The target is the phosphocarrier protein HPr from Rhodospirillales, possibly one domain of it: MTIKKELEIINQRGLHARAASKLVDVVKKYKSRVTVSKSGQKVTGNSILGLMMLAAGFGDKVIFEVTGEDEQESFEAIKILINNRFDEE
The starting binder is a helical miniprotein of 89 residues: SEELLEELSTAGRDERFIRVLERVRERLRDIIKLDKKELKKKELEKLAEKMDKEIERFLKSGGSPRDYEEFSKAVDEFEKVYEKVKKNN

The two are predicted to dock like this:
């Protein structure tokens, strides 16, 4: 029904403009709704500025909530992007 | 070709655009900390949503000058309200 999992940010620049843009692109490929949380702040996963406002840096833990009929595929794509360091460094 | 693929990604490397986004990110962080002005917060959130749409358009157009101009106008609107909030604190 809903995936709620924590992922660690491991690229040096964290969730800056280009990383946020790549995450939004992944989120928008699927029908599932994505919510991203850090330290009590909660933002939609389809907003570049929203993601940047979390200020998630190297080593920060971030919670992803993914809900929809393709939630597993959406979350797996998000996990792959993050673990590949947003294709940076 | 590889040159075409690199050109399609250059909008996210535009130094002018990146500097503006980083400034906006810092100002959004300041607004979160100031959380005492509910009406101003909702107005700034609406302006940030508009900026977010213009950011997406600029990136997907490959950095078109017209989309940069629209992004810049949205930033100007946001910064006018931000400066009012900053002045009152």

HPr proteins relay phosphate in the bacterial phosphotransferase system. The site considered here is formed mostly by two helical stretches of the target. One carries A17, R18, S21, V24 and K28; the other carries I48, L49, G50, M52 and M53. S47 and A55 lie in loops and Q41 in a strand. It is a largely greasy surface, with positive charge at R18 and K28 and a few polar groups at its margins. The binder residues discussed below lie in its first two helices and the loop between them.

Both the structures and the changes in binding come from computation, the latter from how a structure prediction model rated each variant's interface; nothing was measured. The starting binder had no settled predicted placement on HPr, so its contacts could not be read. Each round altered the best design so far, the incumbent.

The first round made a single change, D52N, in the binder's helix 2. The variant was predicted to associate with the target about as readily as the incumbent, and was not adopted. The swap removes a negative charge while keeping a side chain of similar size. Neither version had a dependable placement, so the contacts cannot say what residue 52 was doing.

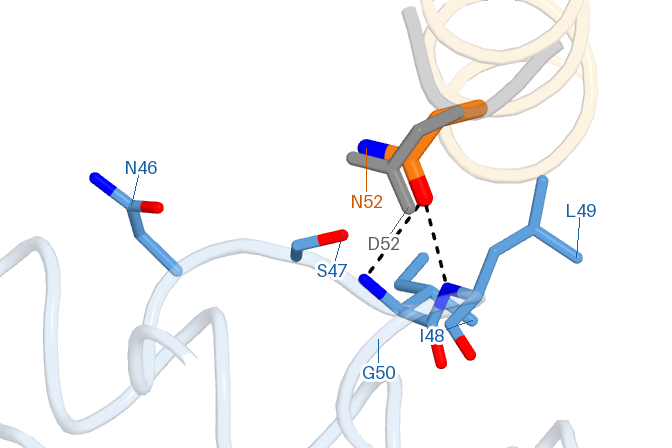
The D52N change on the binder, with the old side chain in gray, the new one in orange and the target's N46, S47, I48, L49 and G50 in blue. These views use one predicted model apiece and draw its polar contacts as dashes; the discussion ignores those that don't recur across predictions.

The next round combined R13E, L21F and L28F in helix 1 with K60H in helix 2. As a set they were predicted to be affinity-reducing, and the incumbent stayed. R13E reverses a charge, the two phenylalanines add aromatic bulk, and K60H replaces a long basic side chain with a ring. With no reliable pose before or after, the contacts leave the drop unexplained, and it cannot be assigned to any one of the four.

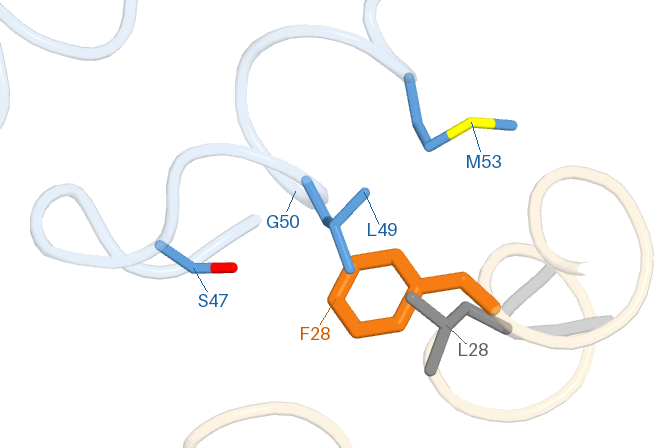
The L28F change, with the old binder laid onto the new pose and the target's S47, L49, G50 and M53 shown.

R25N was then tried alone, in the middle of helix 1. The variant behaved in the prediction as a compromised binder, so R25 was retained. Asparagine is shorter than arginine and carries no charge, but the placement was unsettled in both versions. The loss belongs to this one substitution, though its structural cause remains open.

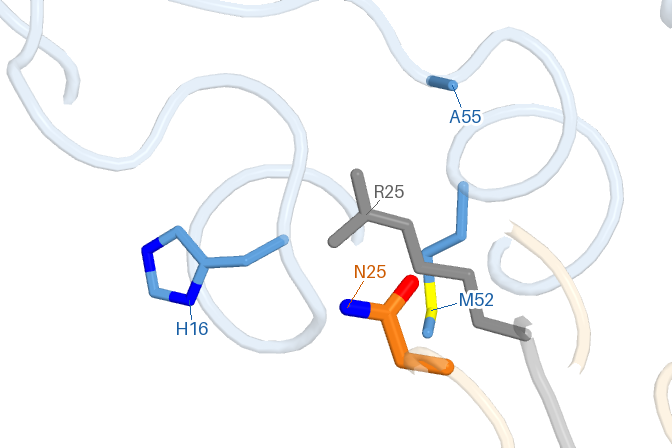
The R25N change, shown with the target's H16, M52 and A55.

D14E followed, again a single change, near the start of helix 1. On this prediction it would make binding much stronger, and it was carried forward. E14 formed a salt bridge with the target's R18, whereas no contact could be read for D14. Both side chains are acidic, so the likely benefit is length: glutamate's extra carbon may help the charge reach R18.

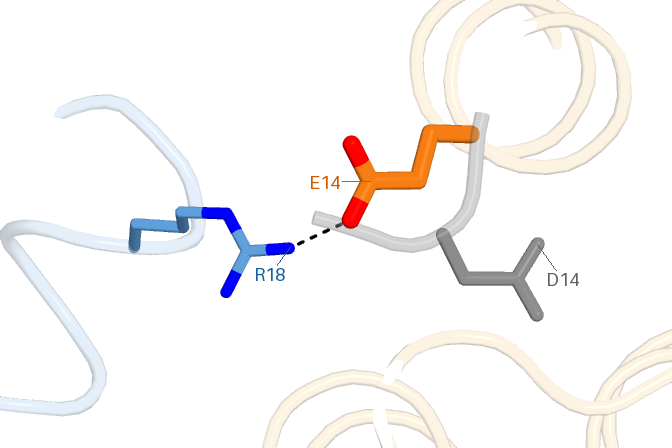
The D14E change beside the target's R18.

Starting from the E14 design, the next round paired I32G in helix 1 with I55M in helix 2. The complex was predicted to form far less readily, and neither change was kept. In the incumbent, I32 only grazed the target's M53, while I55 lay against I48. The variant had no dependable pose in which to trace either residue. Glycine's lack of a side chain may have contributed by removing greasy surface, but the pair was not separated.

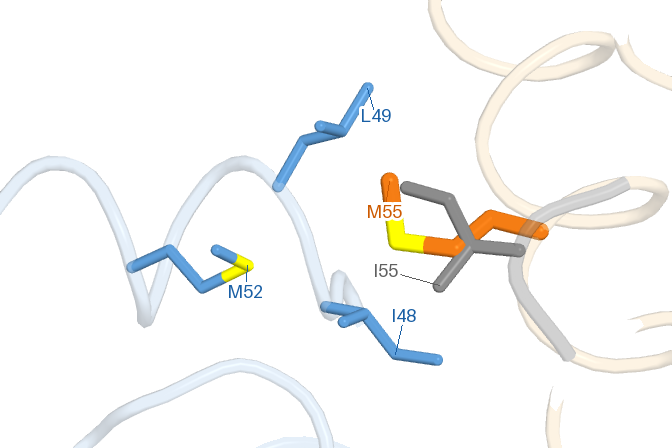
The I55M change, with the target's I48, L49 and M52.

Three changes came next: R25V in helix 1, K37S in the loop between the helices, and L59F in helix 2. The triple variant was predicted to associate more readily than the incumbent, and it became the new one. V25 kept the contacts R25 had made with the target's M52 and M53. Residue 37 had no steady contact in either form. At 59, leucine had touched only R18, while phenylalanine also reached A17 and S21, plausibly because it is larger. Elsewhere, L21 and D52 gained contact with L49, R29 hydrogen-bonded to the backbone of M52, and the binder's E56 no longer sat close to the like-charged D25 of the target. The gain belongs to the set.

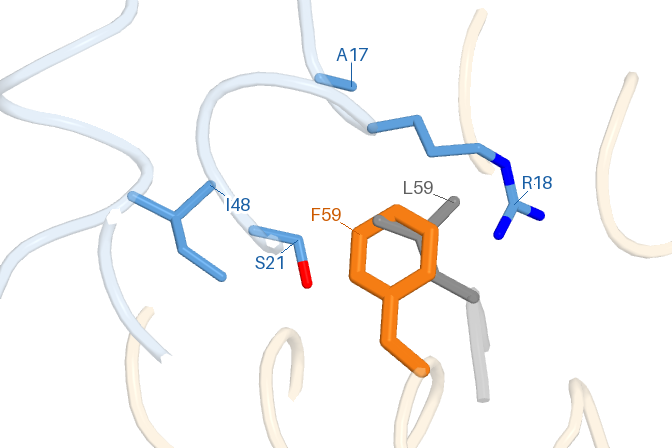
The L59F change among the target's A17, R18, S21 and I48.

The following round made V24K in helix 1 together with M51L, I55H and F59Y in helix 2. The set was predicted to be strongly affinity-reducing, and the incumbent stood. There, V24 lightly touched the target's L49, M51 packed against the same leucine, I55 covered I48 and L49, and F59 rested on A17, R18 and S21. None of these contacts could be followed in the variant, which lacked a settled pose. One probable contributor is V24K, which places a charge where a small greasy side chain had faced L49.

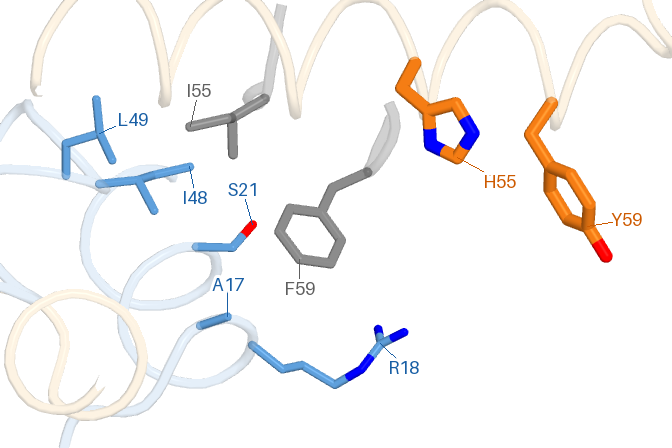
The F59Y and I55H changes, with the variant laid onto the earlier design's pose and the target's A17, R18, S21, I48 and L49 drawn.

R29V in helix 1 was then combined with E45K and F59Y in helix 2. The variant behaved in the prediction as a compromised binder, and was set aside. V29 still packed against the target's M53 but lost R29's hydrogen bond to the backbone of M52. Y59 kept R18 and S21 but not A17. Residue 45 had no steady contact either way, and I32 gained one with M53. The contact losses were modest, and they do not show which change mattered.

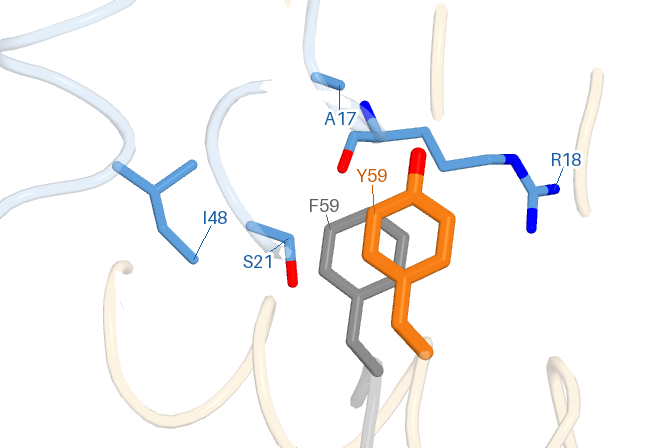
The F59Y change, with the target's A17, R18, S21 and I48.

Next came E22R and L28P in helix 1, with A48V and F59K in helix 2. On this prediction the four together would make binding much weaker, and all were dropped. In the incumbent, E22 skimmed the target's M52, L28 packed against L49 and M53, A48 lightly met L49, and F59 covered A17, R18 and S21. The variant's placement was too uncertain to show what replaced them. F59K may have hurt by bringing a positive charge towards R18, though three other changes came with it.

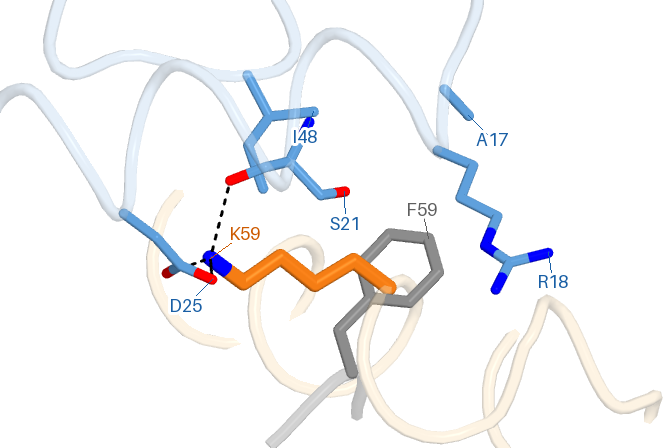
The F59K change near the target's A17, R18, S21, D25 and I48.

Two changes followed that kept the side chains greasy: L21I in helix 1 and M51I in helix 2. The complex was predicted to form more readily, and both were carried forward. L21 had packed against the target's L49 and M52; I21 kept M52 and exchanged L49 for A17. I51 held the same contact with L49 that M51 had made. The binder's V24 also came to pack on L49, and I32 on M53. The branched isoleucines may simply fit this surface better, but the two were not tested apart.

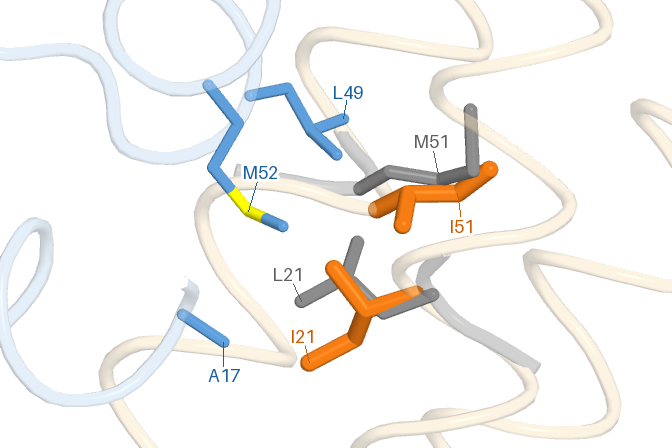
The L21I and M51I changes beside the target's A17, L49 and M52.

The next variant carried S9E, I18N and I32Q in helix 1 and A48M in helix 2. It was predicted to associate more readily than the incumbent, and replaced it. E9, like S9, made no steady contact, and N18 kept only the light touch on the target's A17 that I18 had made. Q32 still packed against M53 and added a hydrogen bond to Q41. M48 packed firmly on L49, where A48 had made only a slight contact, an effect that its greater size may explain. D52 gave up its packing on L49. The improvement is shared among the four changes.

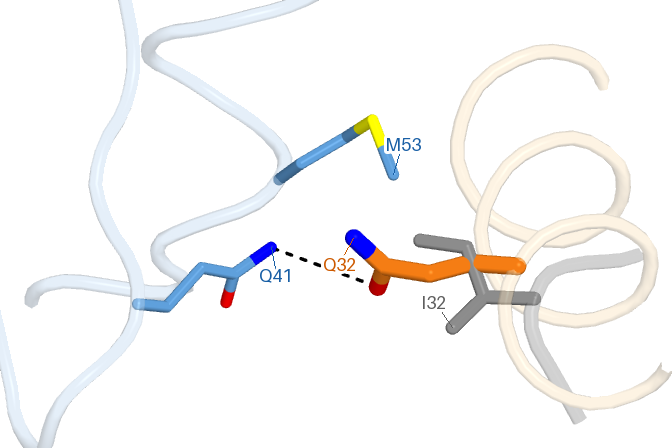
The I32Q change, with the target's Q41 and M53.

E14S in helix 1 was then joined by D52K, E56I and F59V in helix 2. The combination was predicted to be strongly affinity-reducing, so the incumbent remained. Its E14 formed the salt bridge with the target's R18. D52 hydrogen-bonded to S47 and to the backbone of I48 and L49, and also packed on S47 and I48. E56 paired with K28 and lay on I48, while F59 covered A17, R18 and S21. The variant had no trustworthy pose. E14S probably contributed, since serine has no charge to offer R18, but the share of each change is unknown.

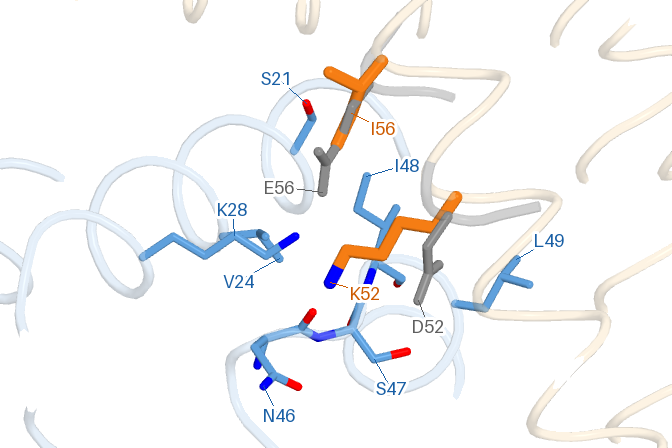
The D52K and E56I changes, with the variant laid onto the earlier design's pose and the target's S21, V24, K28, N46, S47, I48 and L49 shown.

Another set of four paired L28A and R29A in helix 1 with E56D and F59N in helix 2. The variant behaved in the prediction as a severely compromised binder, and none of the set was kept. A28 held the target's M53 but lost L49. A29 barely reached M53 and lost the hydrogen bonds to the backbone of M52 and M53. D56 preserved the salt bridge with K28 but not the packing on I48. N59 merely brushed S21 and I48, probably because it is smaller than phenylalanine and polar. E14 also lost R18 and I21 lost A17, while D52 regained L49. The damage was spread too widely to assign to one residue.

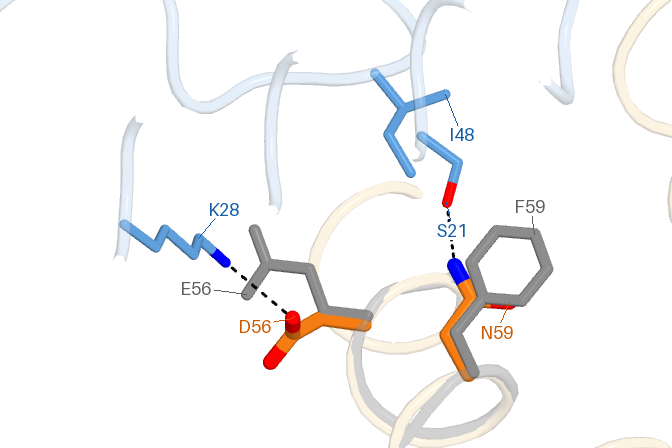
The E56D and F59N changes, with the old binder laid onto the new pose beside the target's S21, K28 and I48.

E9D and R29I in helix 1 were tried with F59Y in helix 2. On this prediction they would make binding no different, near enough, and the incumbent was retained. Residue 9 touched nothing steadily in either form. I29 kept its packing on the target's M53 but gave up R29's hydrogen bonds to the backbone of M52 and M53. Y59 held all three of F59's partners, A17, R18 and S21, as might be expected of another aromatic ring of similar size.

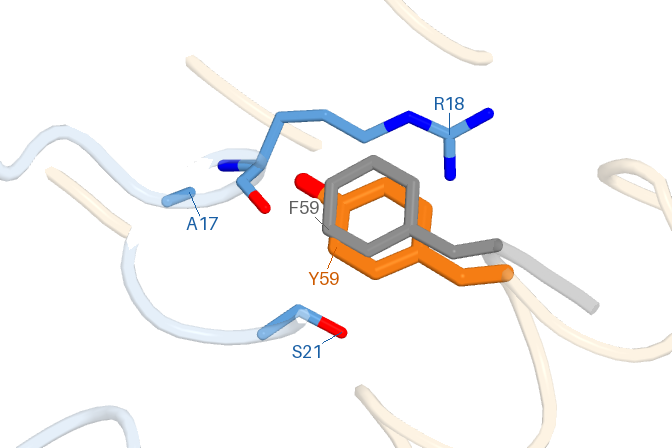
The F59Y change, with the target's A17, R18 and S21.

The next pair was G12R in helix 1 and E56L in helix 2. The complex was predicted to form about as readily, and the incumbent did not change. Residue 12 had no steady contact before or after. L56 lost the salt bridge with the target's K28, kept I48, and added S21 and V24. Greasy contact may have made up for the lost charge pairing, which would fit the level result.

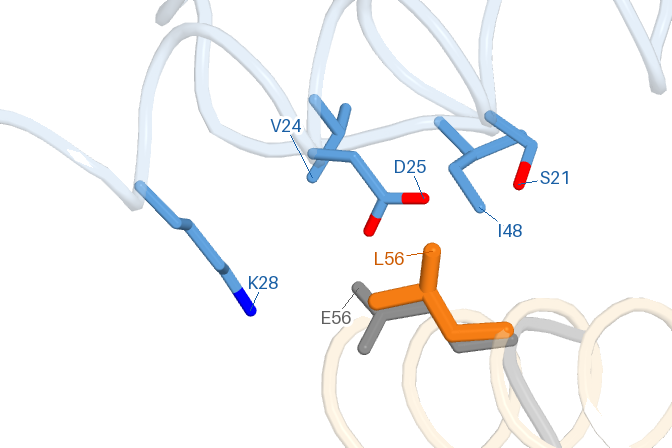
The E56L change among the target's S21, V24, D25, K28 and I48.

R29Y in helix 1 was then combined with I55V, E56Y and F59V in helix 2. The variant was predicted to associate far less readily than the incumbent, and was not adopted. Y29 kept M53 and a hydrogen bond to its backbone, but lost the one to M52. V55 kept I48 and lost L49. Y56 exchanged the salt bridge with K28 for a hydrogen bond to the target's D25 and packing on V24, D25 and I48. V59 touched only S21, presumably because it is too small to cover A17 and R18 as well. I21 traded A17 for L49, and K60 gained a salt bridge with D25. The new polar contacts did not bring a predicted gain.

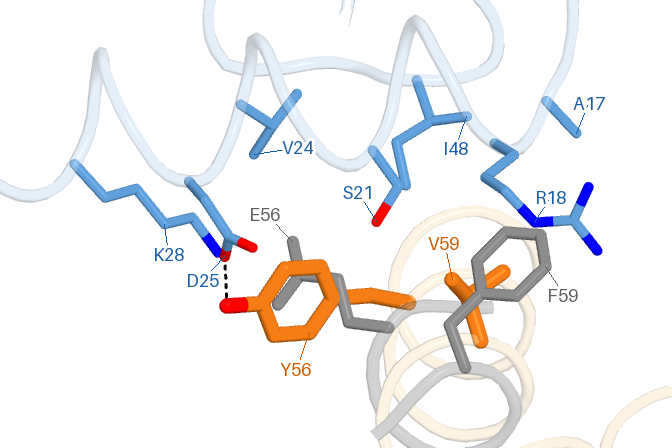
The E56Y and F59V changes, with the target's A17, R18, S21, V24, D25, K28 and I48.

V24I and R29I, both in helix 1, made up the next round. Together they were predicted to be roughly affinity-neutral, and the incumbent stayed in place. I24 packed against the target's L49 just as V24 had, which suits a similar, slightly larger greasy side chain. I29 kept M53 while losing the hydrogen bonds to the backbone of M52 and M53.

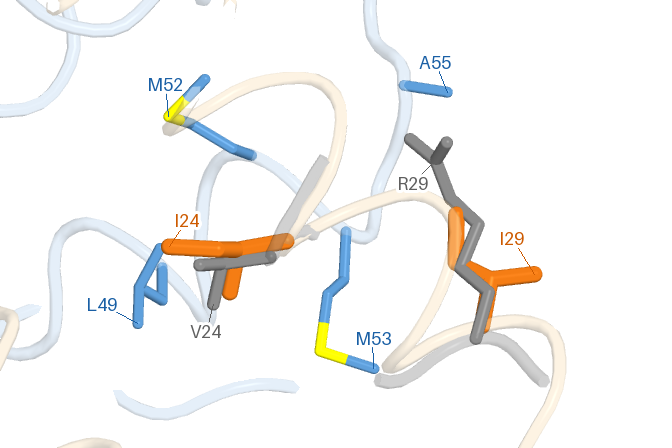
The R29I and V24I changes, with the target's L49, M52, M53 and A55.

I21V in helix 1 was next tested with D52S and E56M in helix 2. The variant behaved in the prediction as a compromised binder, and the incumbent was kept. V21 held the target's M52 but lost A17. S52 retained only a hydrogen bond to the backbone of L49, losing D52's contacts with S47 and I48, perhaps because serine is shorter. M56 lost the salt bridge with K28, kept I48 and added S21. The three effects cannot be separated.

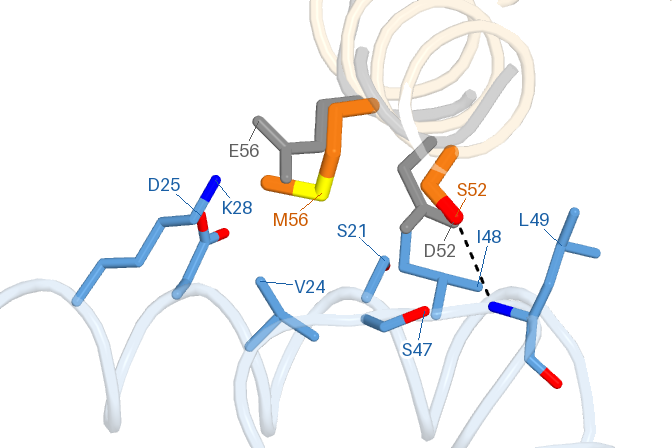
The E56M and D52S changes, with the target's S21, V24, D25, K28, S47, I48 and L49.

The following set comprised I21M and Q32H in helix 1, with D52L and K60I in helix 2. On this prediction it would make binding much weaker, and the incumbent was left unchanged. I21 had packed on the target's A17 and M52, Q32 had bonded to Q41 and packed on M53, and D52 had its contacts with S47, I48 and L49; K60 had no steady partner. None could be traced in the variant, whose pose was not reliable. D52L may have hurt by putting a greasy side chain where a polar one had been hydrogen-bonding, though again in company.

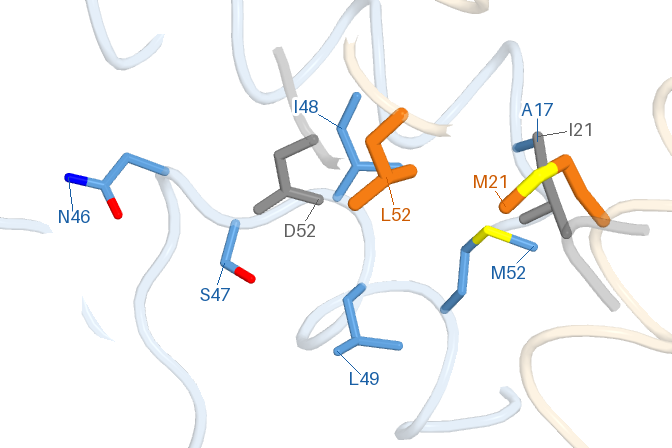
The D52L and I21M changes, with the target's A17, N46, S47, I48, L49 and M52.

The best design overall was therefore the one that had gained S9E, I18N, I32Q and A48M, on top of D14E, R25V, K37S, L59F, L21I and M51I. It was predicted to bind far better than the start, with a confidently modelled interface: SEELLEELETAGREERFNRVIERVVERLRDIQKLDKSELKKKELEKLMEKIDKEIERFFKSGGSPRDYEEFSKAVDEFEKVYEKVKKNN

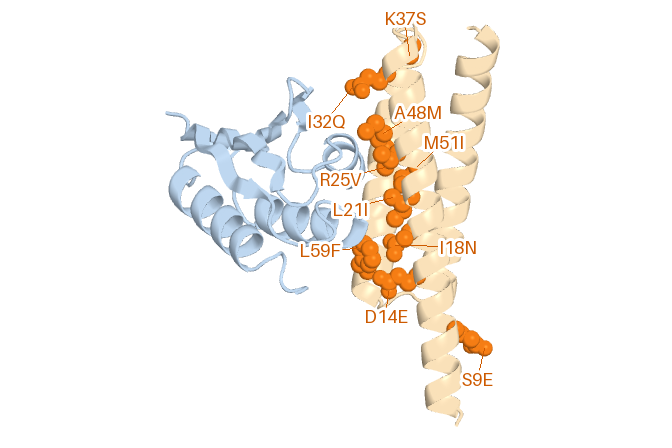
The whole final complex, with the target in pale blue, the binder in pale orange, and the side chains that differ from the start as orange spheres.

What the predictions favor is a two-helix surface that is greasy through the middle and carries a few well-placed polar groups. The clearest lesson is at 14, where a single change was tested: an acidic side chain long enough to pair with the target's R18. In helix 1, I21, V24, V25 and L28 supply modest greasy side chains to A17, L49, M52 and M53. Isoleucine also looked acceptable at 24, whereas lysine there, and proline or alanine at 28, appeared only in sets that fell sharply. Q32 adds a hydrogen bond to Q41 at the edge. R29 bonds to the backbone of M52 and M53, yet isoleucine at 29 appeared in two sets that scored level, so those bonds may be dispensable.

In helix 2, M48, I51 and I55 cover I48 and L49 and call for greasy side chains. Position 59 favors an aromatic ring over A17, R18 and S21: phenylalanine is the safer choice, tyrosine gave mixed results, and lysine, asparagine and valine all came in sets with large predicted losses. D52 is best left as a short acidic group beside S47, since replacing it in the settled design always accompanied a loss, though never alone. Position 56 is more forgiving: glutamate pairs with K28, but leucine held level by packing instead.

The things to avoid are positive charge facing R18, charge in the greasy center, and small side chains where bulk covers the target. Most of these cautions rest on changes made together, so they are best treated as predictions to test one at a time.